The target is a glycosyl hydrolase from Halobacteria, possibly a single domain of it.

Target sequence: MFAALSDRVLSLSDGVSEFLVGEDVQCVAAGDRGAFAGTDDAVYRLRDGGAERVFEPDVEFVTALCVTPEFVFAGTEPSRVYRSRDGETWTACEGLSDLESSGEWSFPPRPDTHHVRWIQSVPDAERLYVAIEAGALVRSPDAGESWTDRVSEHPFDTHTMAVPASNPERAYAAAGDGFYVTADGGESWMPRESGLSETYCWSVAVRDDDQDALAVSSATGPQTAHTPATADATVSFWGDGWHEWTAGLPDRLLAPSLLATPDEWYALTDSALYAAPARGERWRPVREWDAPRQRPNGLVR

Starting minibinder: RYMSMRELIEYTEDWIEKVGDSNDYLRKKLEEILEFVRDFGRAKGIPDDSDDISYEDYDELMKLLRENFP

This is the structural model for those sequences.
Amino acid sequence: MFAALSDRVLSLSDGVSEFLVGEDVQCVAAGDRGAFAGTDDAVYRLRDGGAERVFEPDVEFVTALCVTPEFVFAGTEPSRVYRSRDGETWTACEGLSDLESSGEWSFPPRPDTHHVRWIQSVPDAERLYVAIEAGALVRSPDAGESWTDRVSEHPFDTHTMAVPASNPERAYAAAGDGFYVTADGGESWMPRESGLSETYCWSVAVRDDDQDALAVSSATGPQTAHTPATADATVSFWGDGWHEWTAGLPDRLLAPSLLATPDEWYALTDSALYAAPARGERWRPVREWDAPRQRPNGLVR
Amino acid sequence: RYMSMRELIEYTEDWIEKVGDSNDYLRKKLEEILEFVRDFGRAKGIPDDSDDISYEDYDELMKLLRENFP
Repeated sequence: MFAALSDRVLSLSDGVSEFLVGEDVQCVAAGDRGAFAGTDDAVYRLRDGGAERVFEPDVEFVTALCVTPEFVFAGTEPSRVYRSRDGETWTACEGLSDLESSGEWSFPPRPDTHHVRWIQSVPDAERLYVAIEAGALVRSPDAGESWTDRVSEHPFDTHTMAVPASNPERAYAAAGDGFYVTADGGESWMPRESGLSETYCWSVAVRDDDQDALAVSSATGPQTAHTPATADATVSFWGDGWHEWTAGLPDRLLAPSLLATPDEWYALTDSALYAAPARGERWRPVREWDAPRQRPNGLVR
Repeated sequence: RYMSMRELIEYTEDWIEKVGDSNDYLRKKLEEILEFVRDFGRAKGIPDDSDDISYEDYDELMKLLRENFP
């Protein structure tokens, strides 16, 4: 199990080990091809013994990673997608900048900037969702060889996504502008916010065996999610509406990164990994560390 | 692009005006960013209308914006 904080990577499989301390860590991903982290200048392969630099794209940041059975994908600032079979030889996935919407991609407050915030695979196909934060949610049917542009009423500011393996046509988007669901592989999107008091959404987790077994982390806005001095994020679970799920979590949370496994739910905070056996049950700490308050940027197994 | 404090504030204000009522989420996010930039300027002694900002202060501000508004 690996965790990204904004200033380091943690290995959590046997106690707590720290790597890339002081690096600008943007993302983490894992799957059959290994575990990887993205920083301001590189992709690193992660192992329990440390991190190895494997790709140095000429970009400002590696902002998203995704591991599929066939490829590792890297998303960047400026918005580009790369893929690799082995994590050593990387090629650009062309055509993203040819999309009609690309002329409108902008991430305030920085003029003329945009980035890939999330890459989500669909387990039963070569399909991808690619989130350009505050710009577009685009798709590929063919592992990045071609692209389908955003649809009307797409999630505007998607941060994270999840796809339940039990229903690959379903996807969830935790976005700055709300929580969204598709039931048609991203052809249309619906808000799913009934009972959700705080709609700036950061992380979403779903059980592979139950498309309705959901959790989301959220706040009232970016500063209550990500700024230590004003942090006041929360966690919610789905059960015929959203229900708050904070018993056992500390006060004044930075927005947690969430993970669902067959056995447990996990919440990564700036200072601990928490676990619960079922939705709505009390969170308990299972790993703890002493570090500066840093944003959770991902939790993967 | 490297921007002065005045230019950065005006850029953000222009975005708020362009968005208007069409996207309440984006408008609120931009208003928070604008206040954050003004607070940074006050802490550094840089007026809102300054055409001067050091490269060091600009780089620090861009890093803080990325950390607080990812």

All structures and binding effects described here are computed, not measured.

Mutant V19L/I33A is disfavored by the calculation relative to the starting design, which remains the template, the best design so far. Binder position 19, in helix 1, has no lasting target contact as valine or leucine. In helix 2, Ala33 rests against target Pro109 just as Ile33 does, so the contacts do not explain the result.

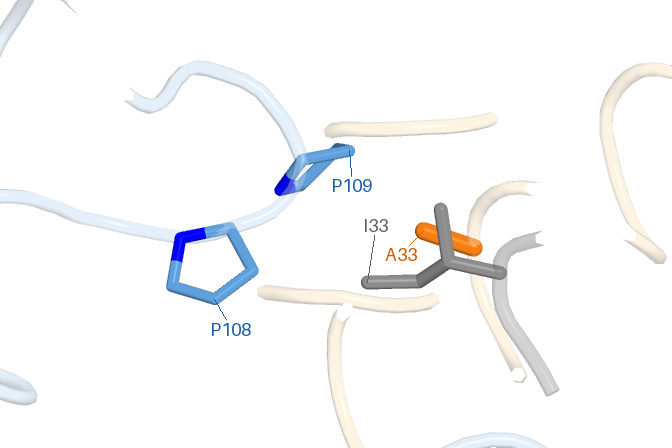
The I33A swap beside target Pro108 and Pro109, with the old side chain in gray, the new one in orange and target residues in blue. In every panel, a dashed line is a polar contact in that particular model; the discussion ignores those that don't recur across predictions.

Y11W/I33K is predicted to impair binding. In helix 1 of the binder, Trp11 keeps the tyrosine's contact with target Pro111 and also reaches Pro108. Binder Lys33 still lies against target Pro109 and adds hydrogen bonds to the backbone of Pro108 and Pro109. Placing a charge among these nonpolar rings may cost more than the bonds return.

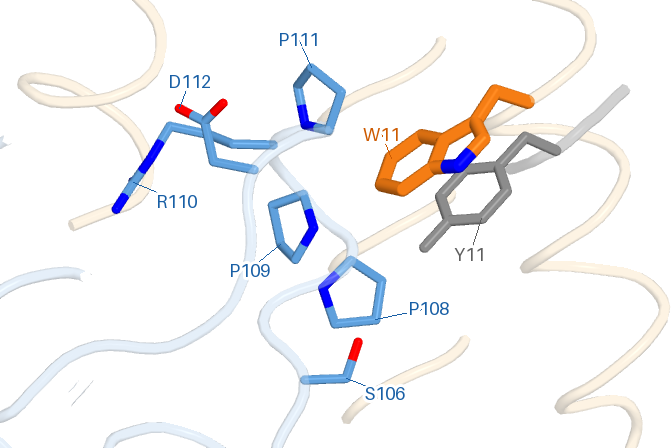
Y11W next to the target loop residues Ser106 and Pro108 through Asp112.

The calculation disfavors F36E/N68D. Binder residue 36 only grazes target Gln223 before and after, and Asp68, in helix 3, keeps the asparagine's hydrogen bond to target Thr227. Nearby, binder Phe69 loses target Gln223, while binder Pro70 gains a backbone hydrogen bond to target Arg117. These shifts offer no clear cause, though the added negative charge may contribute.

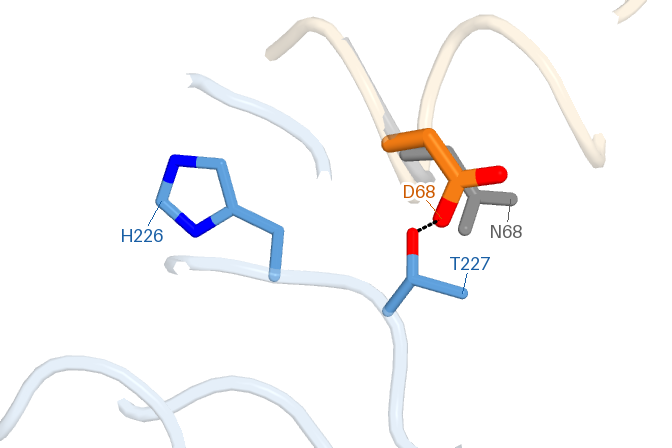
N68D with target His226 and Thr227.

I33A/Y58F is predicted to stabilize the complex and becomes the template. Binder Ala33 stays on target Pro109, and Phe58 brushes target Pro111, where the tyrosine has no stable contact. Binder Leu8, Tyr11 and Thr12 now close around Pro109, although Arg66 loses its salt bridge to target Glu77. A smaller residue 33 may let helix 1 approach the proline, but I33A is also part of a disfavored mutant, so the credit goes to the pair.

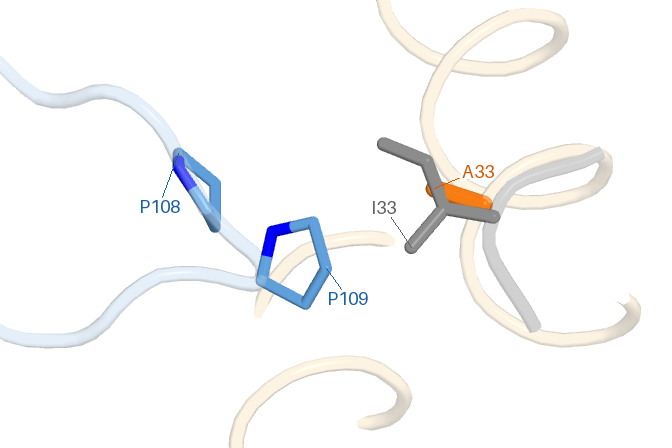
I33A with target Pro108 and Pro109.

Y25N/L65M is predicted to destabilize the complex. Binder Tyr25, in helix 2, hydrogen-bonds to target Asp157 and spreads across Asp157, Gly176, Asp177 and Tyr200. Of these, the shorter asparagine retains only Asp177, adding a hydrogen bond to target Thr199. Binder Met65 touches target Pro109 and Arg110 as the leucine does. The lost ring is a plausible cost, despite new polar links from binder Asn23 to target Asp177 and binder Lys29 to target Glu133.

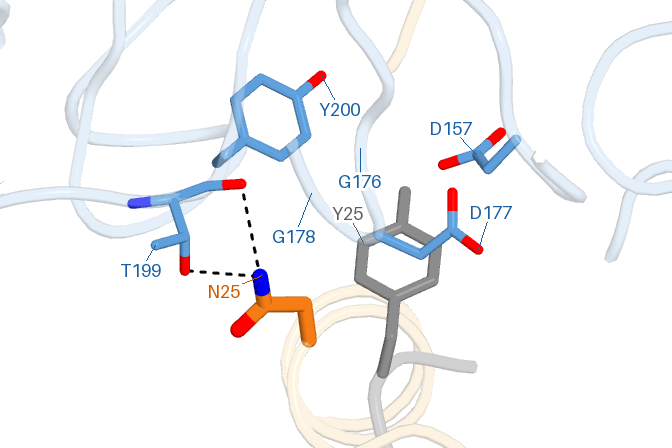
Y25N among target Asp157, Gly176, Asp177, Thr199 and Tyr200.

For Y25I/P70L, the prediction is impaired binding. Binder Ile25 touches only target Asp177 and cannot supply the tyrosine's hydrogen bond to Asp157. At the binder's C-terminus, Leu70 keeps the proline's contacts with target Trp202, His226 and Arg295 and adds backbone hydrogen bonds to His159 and Tyr200. Either the reduced coverage at position 25 or the loss of proline's rigidity could be responsible.

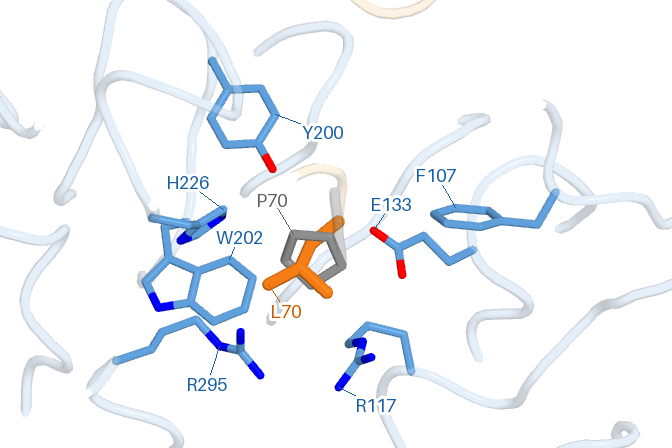
P70L with target Tyr200, Trp202, His226 and Arg295.

Mutant L26V/E67S is disfavored by the calculation. In helix 2 of the binder, Val26 still meets target Phe156, though with less nonpolar surface to offer than leucine. In helix 3, Glu67 has a backbone hydrogen bond to target Arg295, whereas Ser67 merely skims that residue and His226. Looser contact at either site may outweigh the restored salt bridge between binder Arg66 and target Glu77.

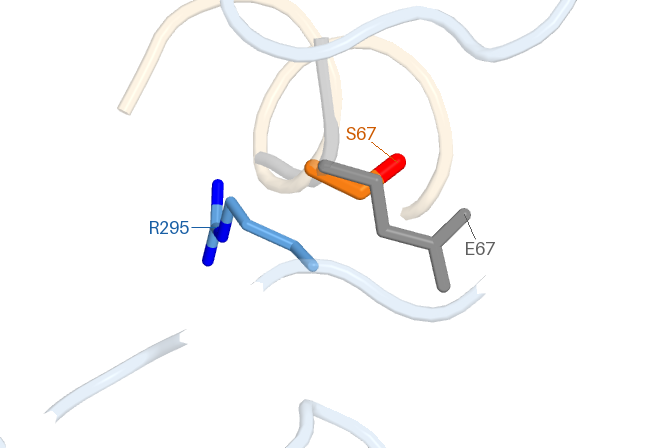
E67S beside target Arg295.

R1Y/A33G leaves predicted binding about the same, and the template is kept. At the binder's N-terminus, the Arg1 salt bridge to target Asp112 gives way to a tyrosine lying against Pro111 and Asp112. Binder Gly33, lacking a methyl group, hardly reaches target Pro109, and binder Leu8 loses that proline. The new packing may roughly balance these losses.

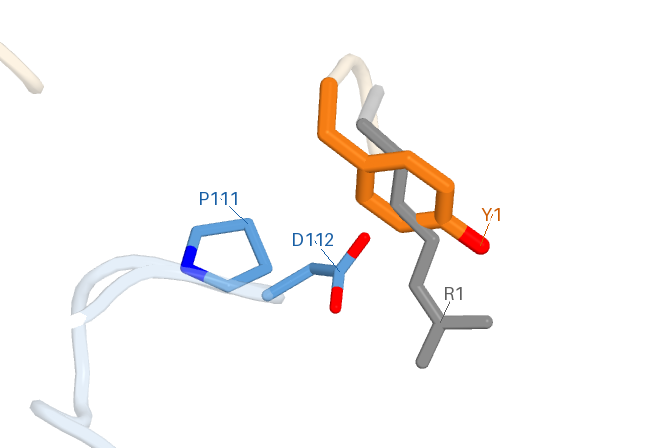
R1Y with target Pro111 and Asp112.

The calculation favors K29M/N68K, which becomes the template. Binder Lys29, in helix 2, forms a salt bridge with target Asp157 while lying against Phe107 and Pro222. Methionine gives up the bridge and contacts target Pro109 and Pro222, and an uncharged chain may suit these ring-lined surroundings better. Binder residue 68 trades its hydrogen bond to target Thr227 for packing and a backbone hydrogen bond with Gln223. The two swaps' effects cannot be separated.

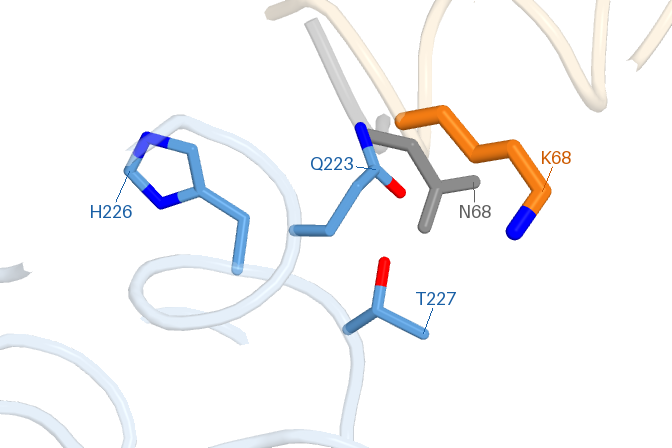
N68K with target Gln223, His226 and Thr227.

L26Y/K68S is predicted to improve binding, and both swaps are carried forward. Binder Leu26 makes only nonpolar contacts, with target Pro108 and Phe156. The tyrosine sits against target Ala134 and Phe156 and hydrogen-bonds to both the side chain and backbone of Ser106, suggesting that a ring with a polar tip fits this partly polar site. Binder Ser68 leaves target Gln223 and recovers the hydrogen bond to Thr227, which may also help.

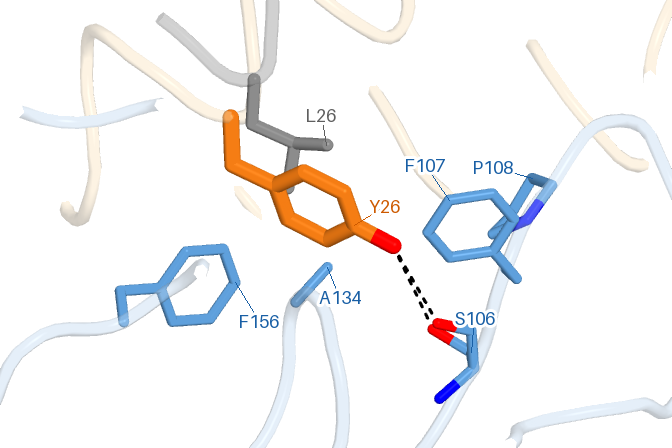
L26Y among target Ser106, Pro108, Ala134 and Phe156.

With Y25S/F36Y, the predicted stability of the complex is essentially unchanged, so the template stays. Binder Ser25 keeps target Asp177 but loses Phe156, Asp157 and Gly176, and binder Tyr26 loses its hydrogen bonds to target Ser106. Binder Tyr36, like the phenylalanine, scarcely meets target Gln223. New contacts may compensate, including a hydrogen bond from binder Asn23 to target Asp177 and packing of binder Met29 against target Gly176. The ring at position 25 thus appears dispensable in this setting.

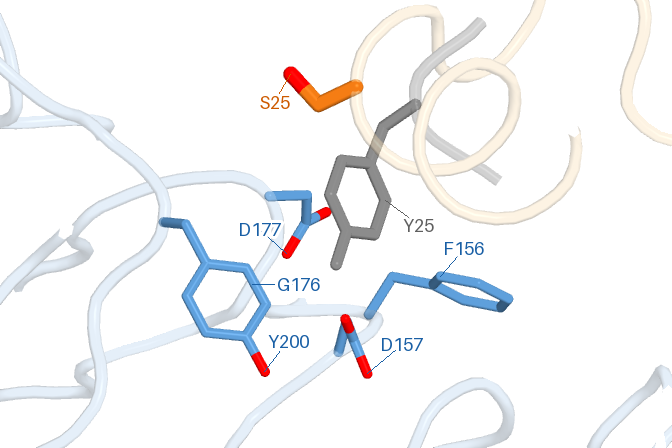
Y25S with target Phe156, Asp157, Gly176 and Asp177.

R66E/S68E is predicted to destabilize the complex severely. Binder Arg66, in helix 3, lies against target Phe61 and Arg110, despite sharing the latter's charge. Glutamate keeps that packing and gains a salt bridge to target Arg295 and a hydrogen bond to Gln26, but comes close to the target's negative Asp24. Binder Glu68 still bonds to target Thr227. Elsewhere, binder Tyr26 loses a hydrogen bond to target Ser106, and binder Met29 loses target Pro222. Repulsion and the cost of stripping water from two carboxylates may outweigh the gains.

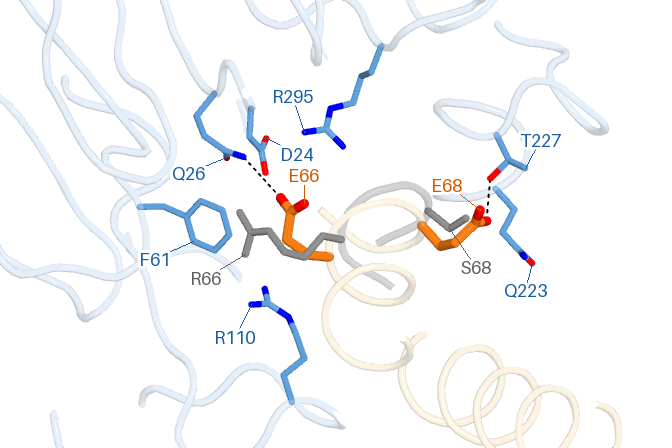
R66E/S68E with target Asp24, Gln26, Phe61, Arg110, Thr227 and Arg295.

Mutant E32F/P70L is strongly disfavored by the calculation. In helix 2 of the binder, Phe32 settles against target Pro222, which the glutamate only brushes. Binder Leu70 retains target Trp202, His226 and Arg295, with new backbone hydrogen bonds to His115 and Arg117. At the binder's other end, Arg1 loses its salt bridge to target Asp112, and binder Met3 and Leu8 lose target Pro111. Both mutants containing P70L fare poorly, which suggests that the rigid proline helps seat the binder.

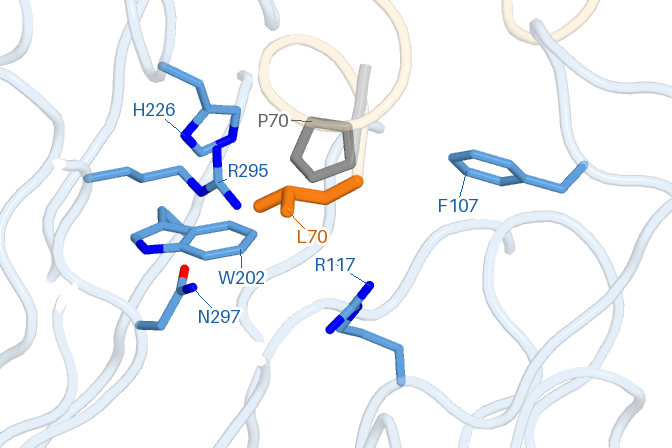
P70L with target Arg117, Trp202, His226 and Arg295.

Y26L/M29K, a return to two starting residues, is predicted to impair binding. Binder Leu26 keeps target Phe156 but loses Ala134 and the hydrogen bonds to Ser106. Binder Lys29 stays on target Pro222 and regains the salt bridge to Asp157, which is evidently not enough to compensate. This supports the tyrosine and methionine as a pair without showing which matters more.

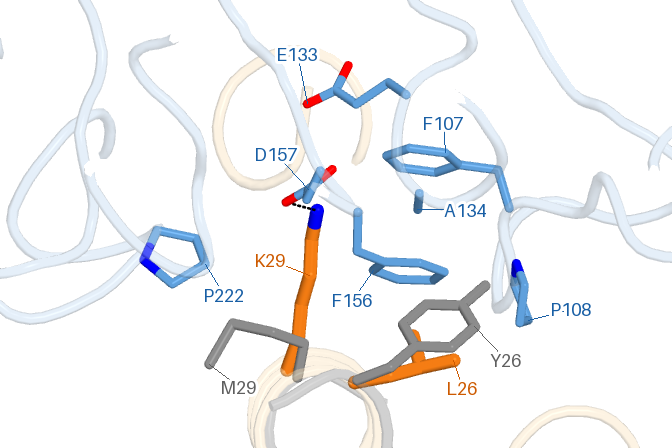
Y26L/M29K among target Ala134, Phe156, Asp157 and Pro222.

The calculation disfavors Y26N/R66Q. Binder Asn26 touches target Pro108 and Phe156 and still bonds to the Ser106 backbone, but loses the bond to that serine's side chain and the contact with Ala134. Binder Gln66 keeps target Phe61 and the backbone hydrogen bond to Arg295, shedding both packing and like-charge proximity with Arg110. Binder Arg1, Met3 and Leu8 also lose contacts at target Pro111 and Asp112. The shorter side chains may fill their sites less well.

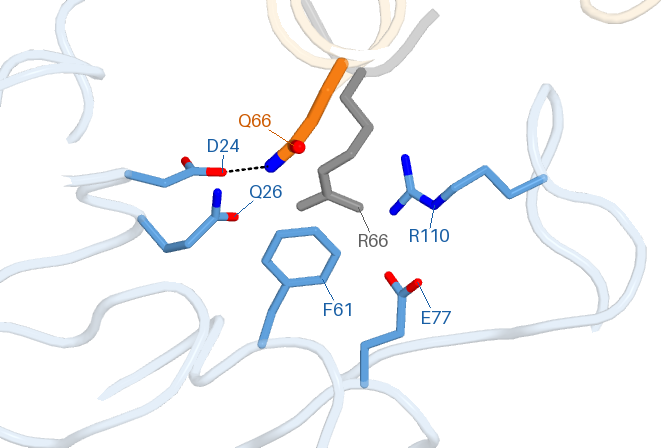
R66Q with target Phe61, Glu77 and Arg110.

The best design overall is the template produced by L26Y/K68S. It differs from the start by L26Y/K29M/I33A/Y58F/N68S and is predicted to bind far better, with a confidently modelled interface.

Final sequence: RYMSMRELIEYTEDWIEKVGDSNDYYRKMLEEALEFVRDFGRAKGIPDDSDDISYEDFDELMKLLRESFP

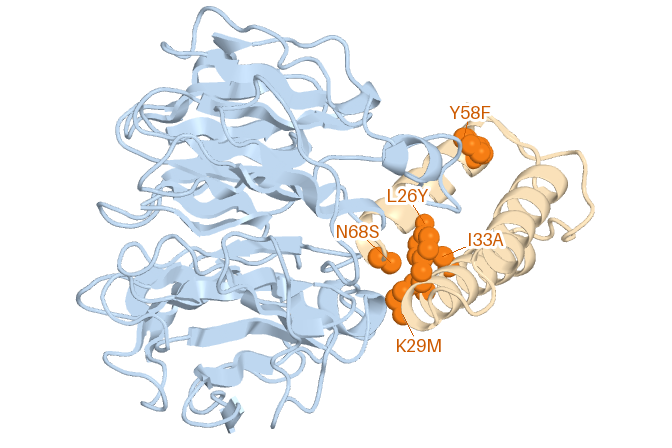
The whole final complex, with the target in pale blue, the binder in pale orange and side chains that differ from the start as orange spheres.

Against this target, the predictions favor a largely nonpolar cradle for the loop running from Pro108 to Pro111. The binder supplies it with Met3, Leu8, Tyr11, Trp15, Leu30, Val37, Phe58, Met62 and Leu65, plus a small alanine at position 33. In helix 2, they favor tyrosine at 26, spanning target Phe156 and Ser106, and methionine at 29, against target Pro222. Binder Tyr25 covers the patch around target Asp157 and Asp177, although serine is tolerated there alongside F36Y.

Toward the binder's C-terminus, the predictions favor arginine at 66 against target Phe61, a backbone hydrogen bond from residue 67 to target Arg295, a small neutral hydrogen-bonding residue at 68 for target Thr227, and proline at 70 against target Trp202, His226 and Arg295. They argue against acidic residues at binder positions 66 and 68, lysine at 33, leucine at 70 and smaller replacements for Tyr26, and an extra salt bridge or hydrogen bond is no guarantee of a predicted gain. Because every mutant carries two swaps, each single-position preference remains an inference.